# Side-chain swaps in a nanobody modelled against a coenzyme A pyrophosphatase

The target was a coenzyme A pyrophosphatase from an unclassified member of the Elusimicrobiota, and the binder was a nanobody of 113 residues. Both chains are numbered sequentially from their first residue.

Target sequence: MGDRPPFFWENDPVALEHIRSRLALIPARDEDAEGAYEAGVALLIAPGPQILLIRRAEHPADPWSGQIAFPGGGREACDSDLLATAIRETAEETGVTLSTGSLLGRLDDFRPRRPSLPDVLIRPFVFGLDAAVQTSFSNEVQYCLWTPLRRLTGSRGEREIEIRGSLLKTPSCLAGDGEVVWGITYRILSELFEKLGPVFP

Starting nanobody: DVQLQASGGGSVQAGGSLRLSCVASQNIELIQAMGWYRQVPGSQRERVALINRGKPDYAGSVEGRFTISRDNAKNSIYLQMNNLKPEDSAVYYCRAISNNSYWGQGTQVTVSS

Computed backbone of the complex, before any changes:
Amino acid sequence: MGDRPPFFWENDPVALEHIRSRLALIPARDEDAEGAYEAGVALLIAPGPQILLIRRAEHPADPWSGQIAFPGGGREACDSDLLATAIRETAEETGVTLSTGSLLGRLDDFRPRRPSLPDVLIRPFVFGLDAAVQTSFSNEVQYCLWTPLRRLTGSRGEREIEIRGSLLKTPSCLAGDGEVVWGITYRILSELFEKLGPVFP
Amino acid sequence: DVQLQASGGGSVQAGGSLRLSCVASQNIELIQAMGWYRQVPGSQRERVALINRGKPDYAGSVEGRFTISRDNAKNSIYLQMNNLKPEDSAVYYCRAISNNSYWGQGTQVTVSS
Repeated sequence: MGDRPPFFWENDPVALEHIRSRLALIPARDEDAEGAYEAGVALLIAPGPQILLIRRAEHPADPWSGQIAFPGGGREACDSDLLATAIRETAEETGVTLSTGSLLGRLDDFRPRRPSLPDVLIRPFVFGLDAAVQTSFSNEVQYCLWTPLRRLTGSRGEREIEIRGSLLKTPSCLAGDGEVVWGITYRILSELFEKLGPVFP
Repeated sequence: DVQLQASGGGSVQAGGSLRLSCVASQNIELIQAMGWYRQVPGSQRERVALINRGKPDYAGSVEGRFTISRDNAKNSIYLQMNNLKPEDSAVYYCRAISNNSYWGQGTQVTVSS
């Protein structure tokens, strides 16, 4: 038995059905929003396996300015539910058009309960794509980047991150050289990896 | 694939200036973002500046001193580095982001006090 499971997903589209099965076995938990701002985010998985991440635009008033994140955003009146939010925001931010037919499942609602963060309920949805499709971007993101899952899992650790002028050690991983994934995005990634199981890259 | 050729590094005294250049093998109007990162031995690469079709974005430590620009006709980006400090000494890397991330060869910048 080796230290690393084989990458059965690199050239095998059957891997998307494995993800669907794993997510179906562990039903996602709902949380009550009770006045929280509601957000939907999209985890786009493609062969490699890879996941699509964005870098948020720099904005002085944005508490998540410049961070690596999933596509997504806040619910608007036009959204019938948070799945619709995730699909709309993904198209706006990345140019990728998702359909409900691409949905593999979802992860638990996450509502951070920290005084320094806005009161938000985040609902993550997992989508499977046949390829790492071409992206475009809007003024709301600096770029979109298909990131190998092995890079994220292989770089887990603690790092000092500058947060509002202070250095804090926090759990994190790397999307690439110079791109640290931490906070809410790291928390959601960790849940994904746990639910997909030990043979996942 | 995007191939990148970086140049313009060298040695200068503190307070001096340098201009880095990076030439891409593809039409840079089709590339989502390009920029400069730097690395000292034993550290992670850090973002210095990024440019896409919108406003340039700078690391706080270089804002006001460095200027990134692009020249579409020459498929190039540039980093004008003014008022250089010893802590700016590093290997500087050009990066292009177009679905994937591509890196150029590093160019050494050394700032002496």

Every structure and every ranking below was computed; none of these nanobodies was made or tested in the laboratory, so all effects on binding are predictions.

In the starting model, the nanobody covered a patch of the target with aromatic residues at its centre and charged residues at its edges. Binder residues A33 (CDR1), L50 (CDR2) and I97 (CDR3) all packed against target Y143. Binder Q32 and N52 lay against target F137, and binder N99 hydrogen-bonded around target T135 and W146. Among the charged residues, binder R47 paired with target E58, binder D57 with target R55, binder R45 with target D177, and binder R95 with target E179. Each round swapped one or two binder residues in the best design so far, called the parent.

## 1. R95->Y/N100->Y

Round 1 changed two CDR3 residues of the starting design, R95->Y and N100->Y. The double swap ranked far worse than the parent, which stayed unchanged. In the parent, binder R95 formed a salt bridge with target E179, while N100 only grazed target L145. The model gave no trustworthy placement for the variant, so its new contacts cannot be read. Tyrosine carries no positive charge to answer E179, which may be part of the reason, but the round did not separate the two swaps.

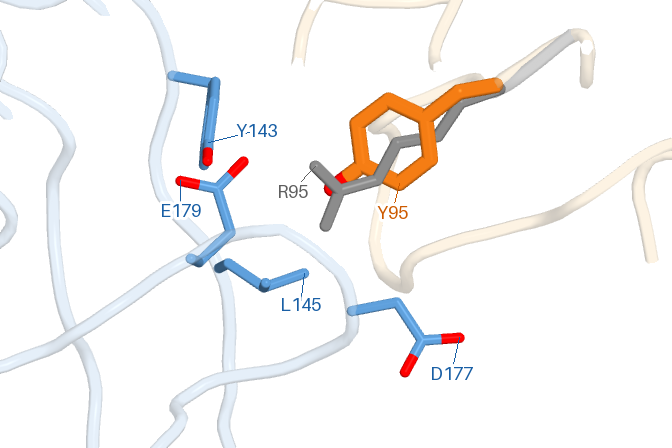
Round 1, R95->Y, with the old side chain in gray, the new one in orange and target residues Y143, L145, D177 and E179 in blue; the variant is laid onto the parent's pose. Only one of the repeated predictions is pictured each time, with dashes for its possible hydrogen bonds; a bond that most other predictions lack is treated as absent in the text.

## 2. L50->Y/D57->R

Round 2 moved to CDR2 and combined L50->Y with D57->R. A large loss was predicted, and the starting design remained the parent. There, binder L50 packed on target Y143. Binder D57 formed a salt bridge with target R55 and hydrogen-bonded to target Q142, although it also sat close to the like-charged E58. Again the variant had no reliable pose. Arginine at position 57 would probably have set a positive charge near R55 where a negative one had been, but the share owed to L50->Y is unknown.

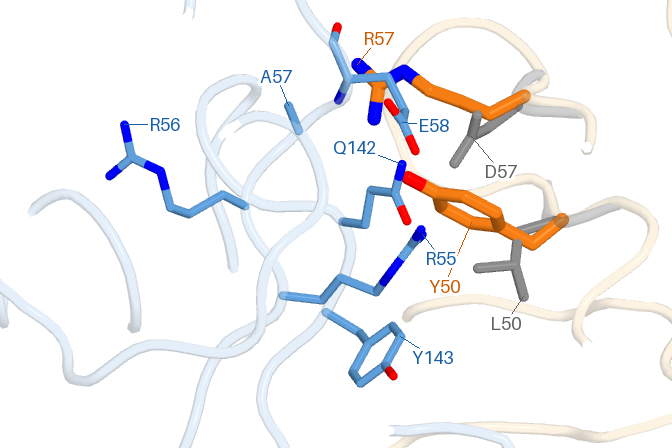
Round 2, L50->Y/D57->R, laid onto the parent's pose, with target residues R55, R56, A57, E58, Q142 and Y143.

## 3. A33->W

Round 3 tested a single CDR1 swap, A33->W. It ranked far lower than the starting design, which was kept. Binder A33 is a small residue that packed directly on target Y143. With tryptophan there, the model no longer settled on a confident arrangement. The likely reason is size: tryptophan is far bulkier than alanine, and this close contact may have had no room for it.

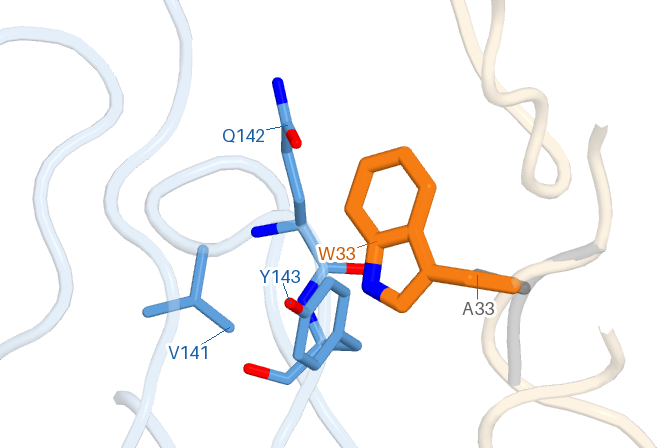
Round 3, A33->W, laid onto the parent's pose, with target residues V141, Q142 and Y143.

## 4. L50->D/R95->Y

Round 4 paired L50->D in CDR2 with R95->Y in CDR3. The pair was expected to hurt binding badly, and the parent did not change. Two contacts of the starting design were at stake: the packing of binder L50 on target Y143, and the salt bridge from binder R95 to target E179. No dependable pose came back to show what replaced them. A charged aspartate is a poor substitute for a greasy leucine against an aromatic ring, which may have contributed, but the two swaps cannot be told apart.

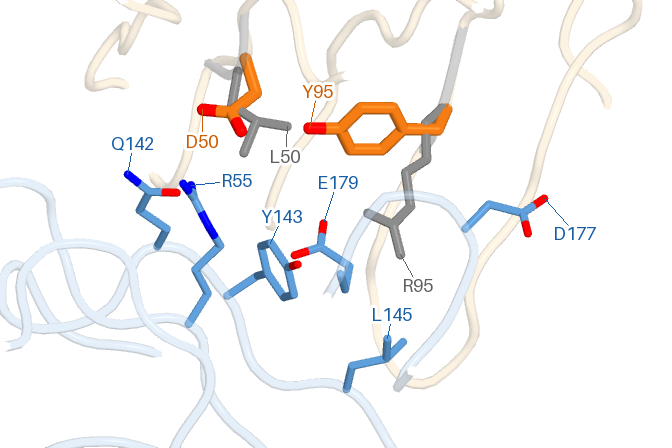
Round 4, L50->D/R95->Y, laid onto the parent's pose, with target residues R55, Q142, Y143, L145, D177 and E179.

## 5. D57->Y

Round 5 returned to CDR2 with one swap, D57->Y. It ranked better than the starting design and became the new parent. The tyrosine gave up the salt bridge with target R55 and the hydrogen bond to target Q142, but still packed on target E58 and Q142. Nearby, binder R47 gained a hydrogen bond to Q142 and lost its packing on R55, while the side chain of binder N52 gained a hydrogen bond to the backbone of target V141. The broad aromatic side chain may have made up for the lost charge pairing.

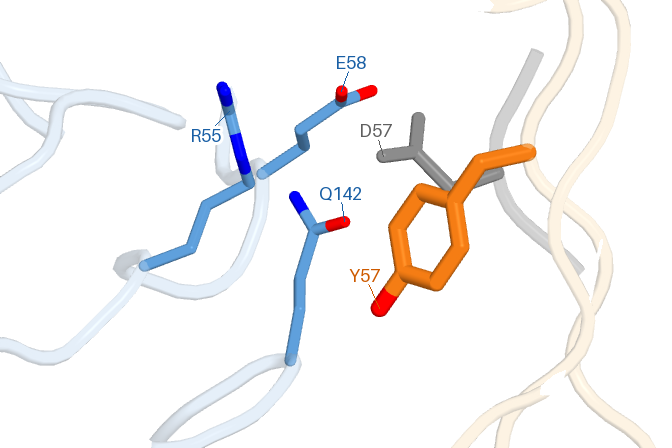
Round 5, D57->Y, with target residues R55, E58 and Q142.

## 6. G54->Y/N99->G

Round 6 joined G54->Y in CDR2 to N99->G in CDR3. A large gain was predicted over the round 5 design, and the pair was carried forward. Glycine at 54 had made no steady contact with the target. Tyrosine there packed on target F137, S138 and N139, and its side chain hydrogen-bonded to the backbone of F137. At 99 the trade ran the other way: the asparagine's hydrogen bonds to target V133 and T135 disappeared, as did its packing on Q134 and W146, leaving only a backbone-to-backbone hydrogen bond with W146. The new aromatic contact at 54 may account for much of the gain, though the round did not isolate it.

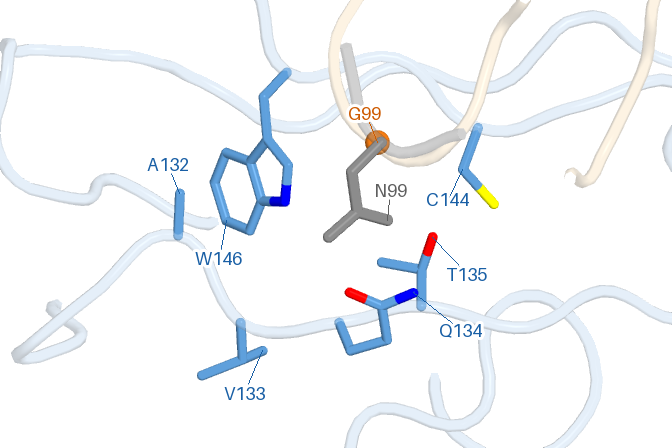
Round 6, N99->G, with target residues A132, V133, Q134, T135, C144 and W146.

## 7. Y57->V

Round 7 replaced the recently introduced tyrosine at CDR2 position 57 with valine, Y57->V. This single swap ranked far worse, so the round 6 design stayed the parent. Binder Y57 had packed on both target E58 and Q142; valine kept E58 and lost Q142. Valine is smaller and has no aromatic ring, so it probably covered too little of this polar spot.

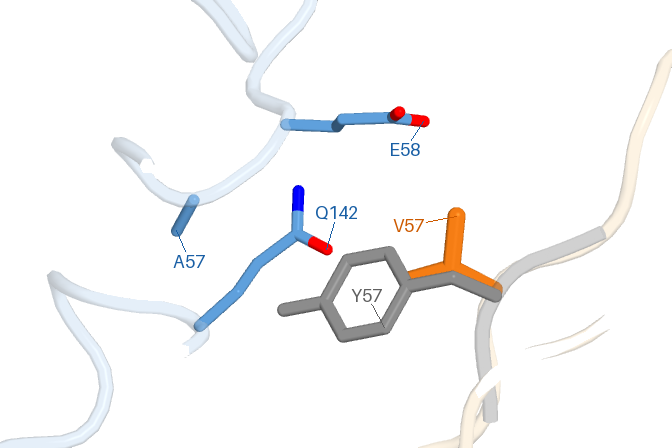
Round 7, Y57->V, with target residues A57, E58 and Q142.

## 8. I97->Q/G99->N

Round 8 made two CDR3 swaps, I97->Q and G99->N, the second restoring the asparagine of the starting design. The result ranked worse, and the parent was retained. Glutamine at 97 still packed on target Y143, as isoleucine had. Asparagine at 99 packed on target W146 and its side chain hydrogen-bonded to the backbone of A132, but the backbone-to-backbone hydrogen bond with W146 was lost. Glutamine's polarity may suit the Y143 ring less well than isoleucine, yet either swap could have caused the drop.

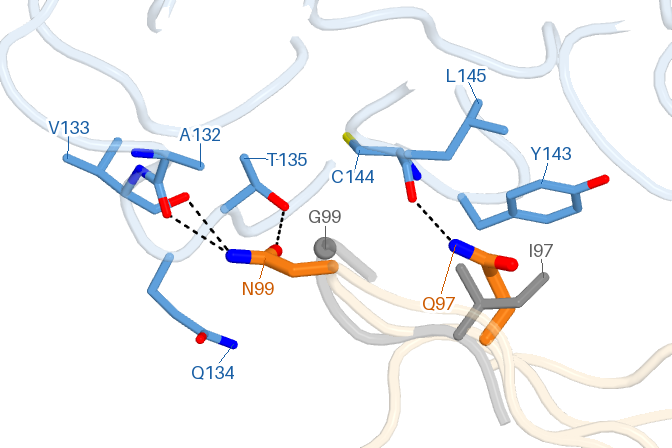
Round 8, I97->Q/G99->N, with target residues A132, V133, Q134, T135, Y143, C144 and L145.

## 9. Y57->I

Round 9 tried another aliphatic residue at CDR2 position 57, Y57->I. It was predicted to impair binding severely, and the parent stood. Isoleucine kept the packing on target Q142 but not on E58, the reverse of what valine had done. The neighbourhood suffered too: binder R47 lost its salt bridge with E58, and binder Y54 lost its packing on target F137. As with valine, the missing aromatic ring is a plausible reason.

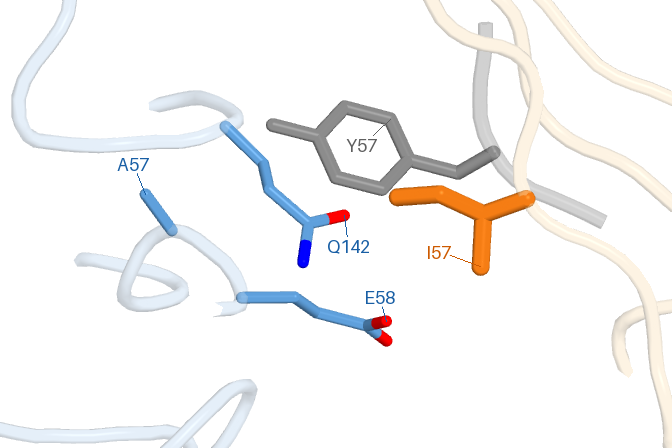
Round 9, Y57->I, with target residues A57, E58 and Q142.

## 10. Y54->F/N100->Y

Round 10 combined Y54->F in CDR2 with N100->Y in CDR3. The pair ranked better than the round 6 design and replaced it as parent. Phenylalanine gave up the hydrogen bond to the backbone of target F137 but kept all the packing on F137, S138 and N139. At 100, asparagine had only grazed the target, whereas tyrosine packed on target Q50 and W146 and hydrogen-bonded to Q50. Tyrosine offers both an aromatic ring and a polar group, which may suit this mixed spot, but the gain belongs to the pair.

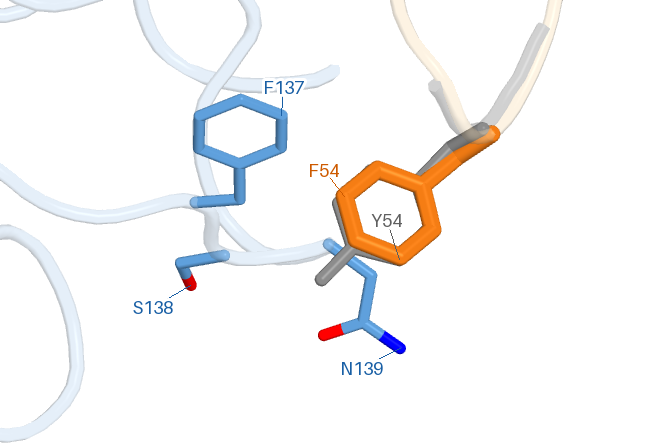
Round 10, Y54->F, with target residues F137, S138 and N139.

## 11. R53->S/F54->K

Round 11 altered two neighbours in CDR2, R53->S and F54->K. The variant ranked lower, leaving the round 10 design as parent. Binder R53 had packed on target F137, and serine hardly reached it. Lysine at 54 kept the packing on F137, S138 and N139 and added a hydrogen bond to N139. Binder Q32 moved its hydrogen bonding from target S136 to T135 and lost its packing on Y143, while binder N52 began to pack on F137. Serine's short side chain may have left F137 less well covered, though the lysine could also be to blame.

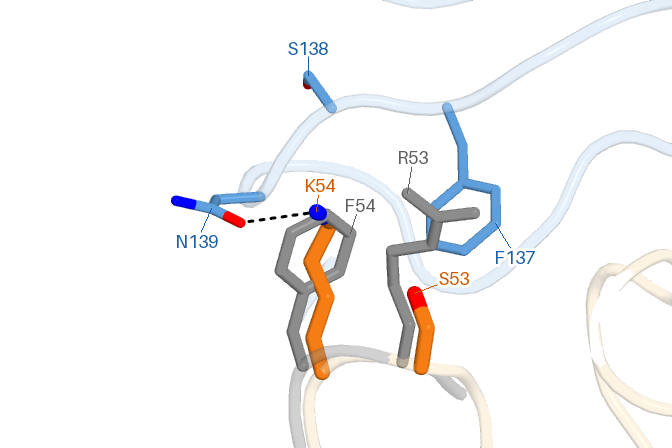
Round 11, R53->S/F54->K, with target residues F137, S138 and N139.

## 12. R53->Q/Y100->K

Round 12 coupled R53->Q in CDR2 with Y100->K in CDR3. It ranked far worse than the parent, which was kept. At stake were the packing of binder R53 on target F137 and the contacts of binder Y100 with target Q50 and W146. The variant's placement was too uncertain to interpret. Lysine has no aromatic ring to set against W146, a possible factor that this double swap could not isolate.

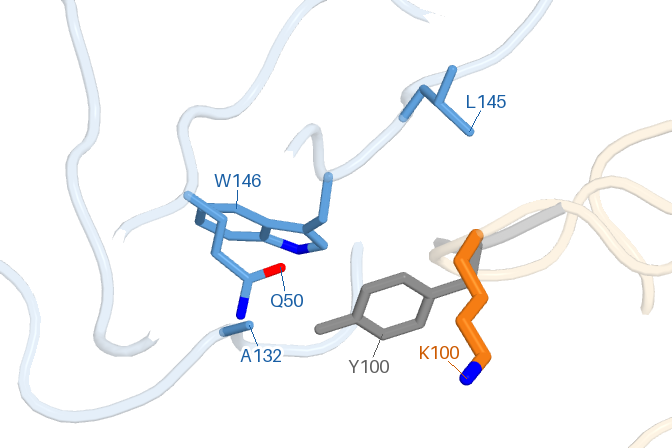
Round 12, Y100->K, laid onto the parent's pose, with target residues Q50, A132, L145 and W146.

## 13. Q32->Y/F54->Y

Round 13 placed tyrosine at two positions, Q32->Y in CDR1 and F54->Y in CDR2. A loss was predicted, and the parent held. The side chain of binder Q32 had hydrogen-bonded to the backbone of target S136 and C144 and packed on Y143 and C144; tyrosine only brushed F137. At 54, tyrosine packed on the same three target residues as phenylalanine. The contacts therefore point to position 32, where the bulkier tyrosine may have fitted poorly, but the swaps were not tested apart.

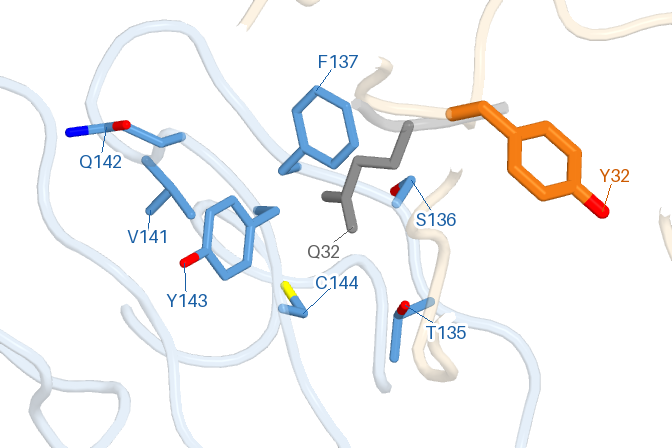
Round 13, Q32->Y, with target residues T135, S136, F137, V141, Q142, Y143 and C144.

## 14. G99->A

Round 14 made one small CDR3 swap, G99->A. It nevertheless ranked far worse, and the parent was unchanged. The backbone-to-backbone hydrogen bond between binder G99 and target W146 was gone, and alanine just skimmed L145 and W146. Elsewhere, binder R53 lost its packing on target F137, while binder N52 gained packing there and a side-chain hydrogen bond to the backbone of V141. The lost backbone bond may have mattered, but the contacts do not fully explain so large a drop.

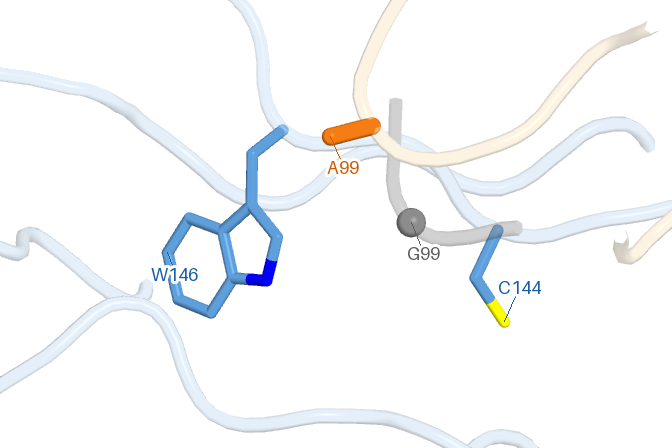
Round 14, G99->A, with target residues C144 and W146.

## 15. I31->D/G99->A

Round 15 repeated G99->A and added I31->D in CDR1. This pair also ranked far worse, and the parent remained in place. Aspartate at 31 packed on target S136, where isoleucine had only grazed F137. This time the backbone-to-backbone hydrogen bond from position 99 to W146 survived, so its loss cannot be the whole reason alanine fared badly. The nanobody shifted on the target, and binder Q32 lost its hydrogen bonds to S136 and C144 and its packing on Y143. The contacts do not show which swap caused the shift.

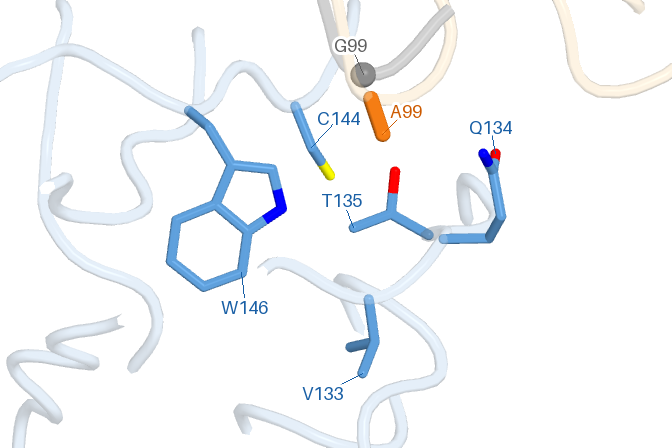
Round 15, G99->A, with target residues V133, Q134, T135, C144 and W146.

The overall best was the round 10 design, which ranked far better than the starting nanobody. It carried D57->Y, G54->F, N99->G and N100->Y.

Final nanobody: DVQLQASGGGSVQAGGSLRLSCVASQNIELIQAMGWYRQVPGSQRERVALINRFKPYYAGSVEGRFTISRDNAKNSIYLQMNNLKPEDSAVYYCRAISGYSYWGQGTQVTVSS

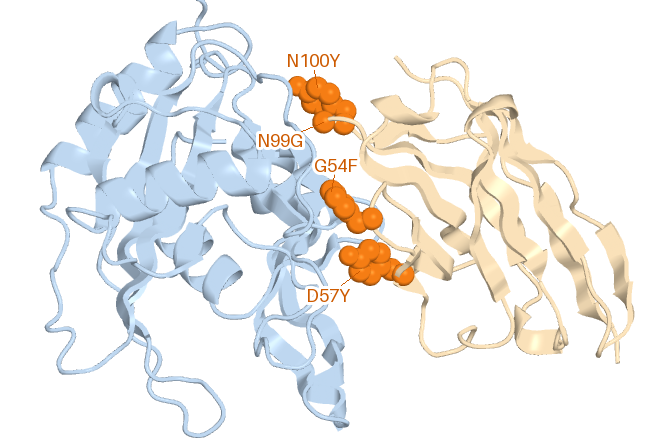
The whole final complex, with the target in pale blue, the binder in pale orange and the side chains that differ from the start as orange spheres.

## What this target wants from a binder

The predictions favor a nanobody that places small or greasy side chains on target Y143, aromatic ones on its flanks, and positive charges opposite its acidic residues.

The clearest lessons come from single swaps. Position 57 favored tyrosine, beside target E58 and Q142: aspartate ranked lower, and valine and isoleucine far lower. Position 33 favored small alanine against Y143, and tryptophan there is best avoided. Position 99 favored glycine over alanine, for reasons the contacts leave partly open.

Other lessons rest on paired swaps and are less certain. An aromatic residue at 54 looked favorable over target F137, S138 and N139, with no clear choice between tyrosine and phenylalanine. Tyrosine at 100 seemed to suit target Q50 and W146. Keeping arginine at 95, opposite E179, looked prudent, as did keeping leucine at 50 and isoleucine at 97 against Y143, glutamine at 32, and arginine at 53 over F137.

Binder R47 and R45, paired with target E58 and D177, along with N52 and W103, also held contacts in the final model. They were never swapped, so their importance is inferred from those contacts alone.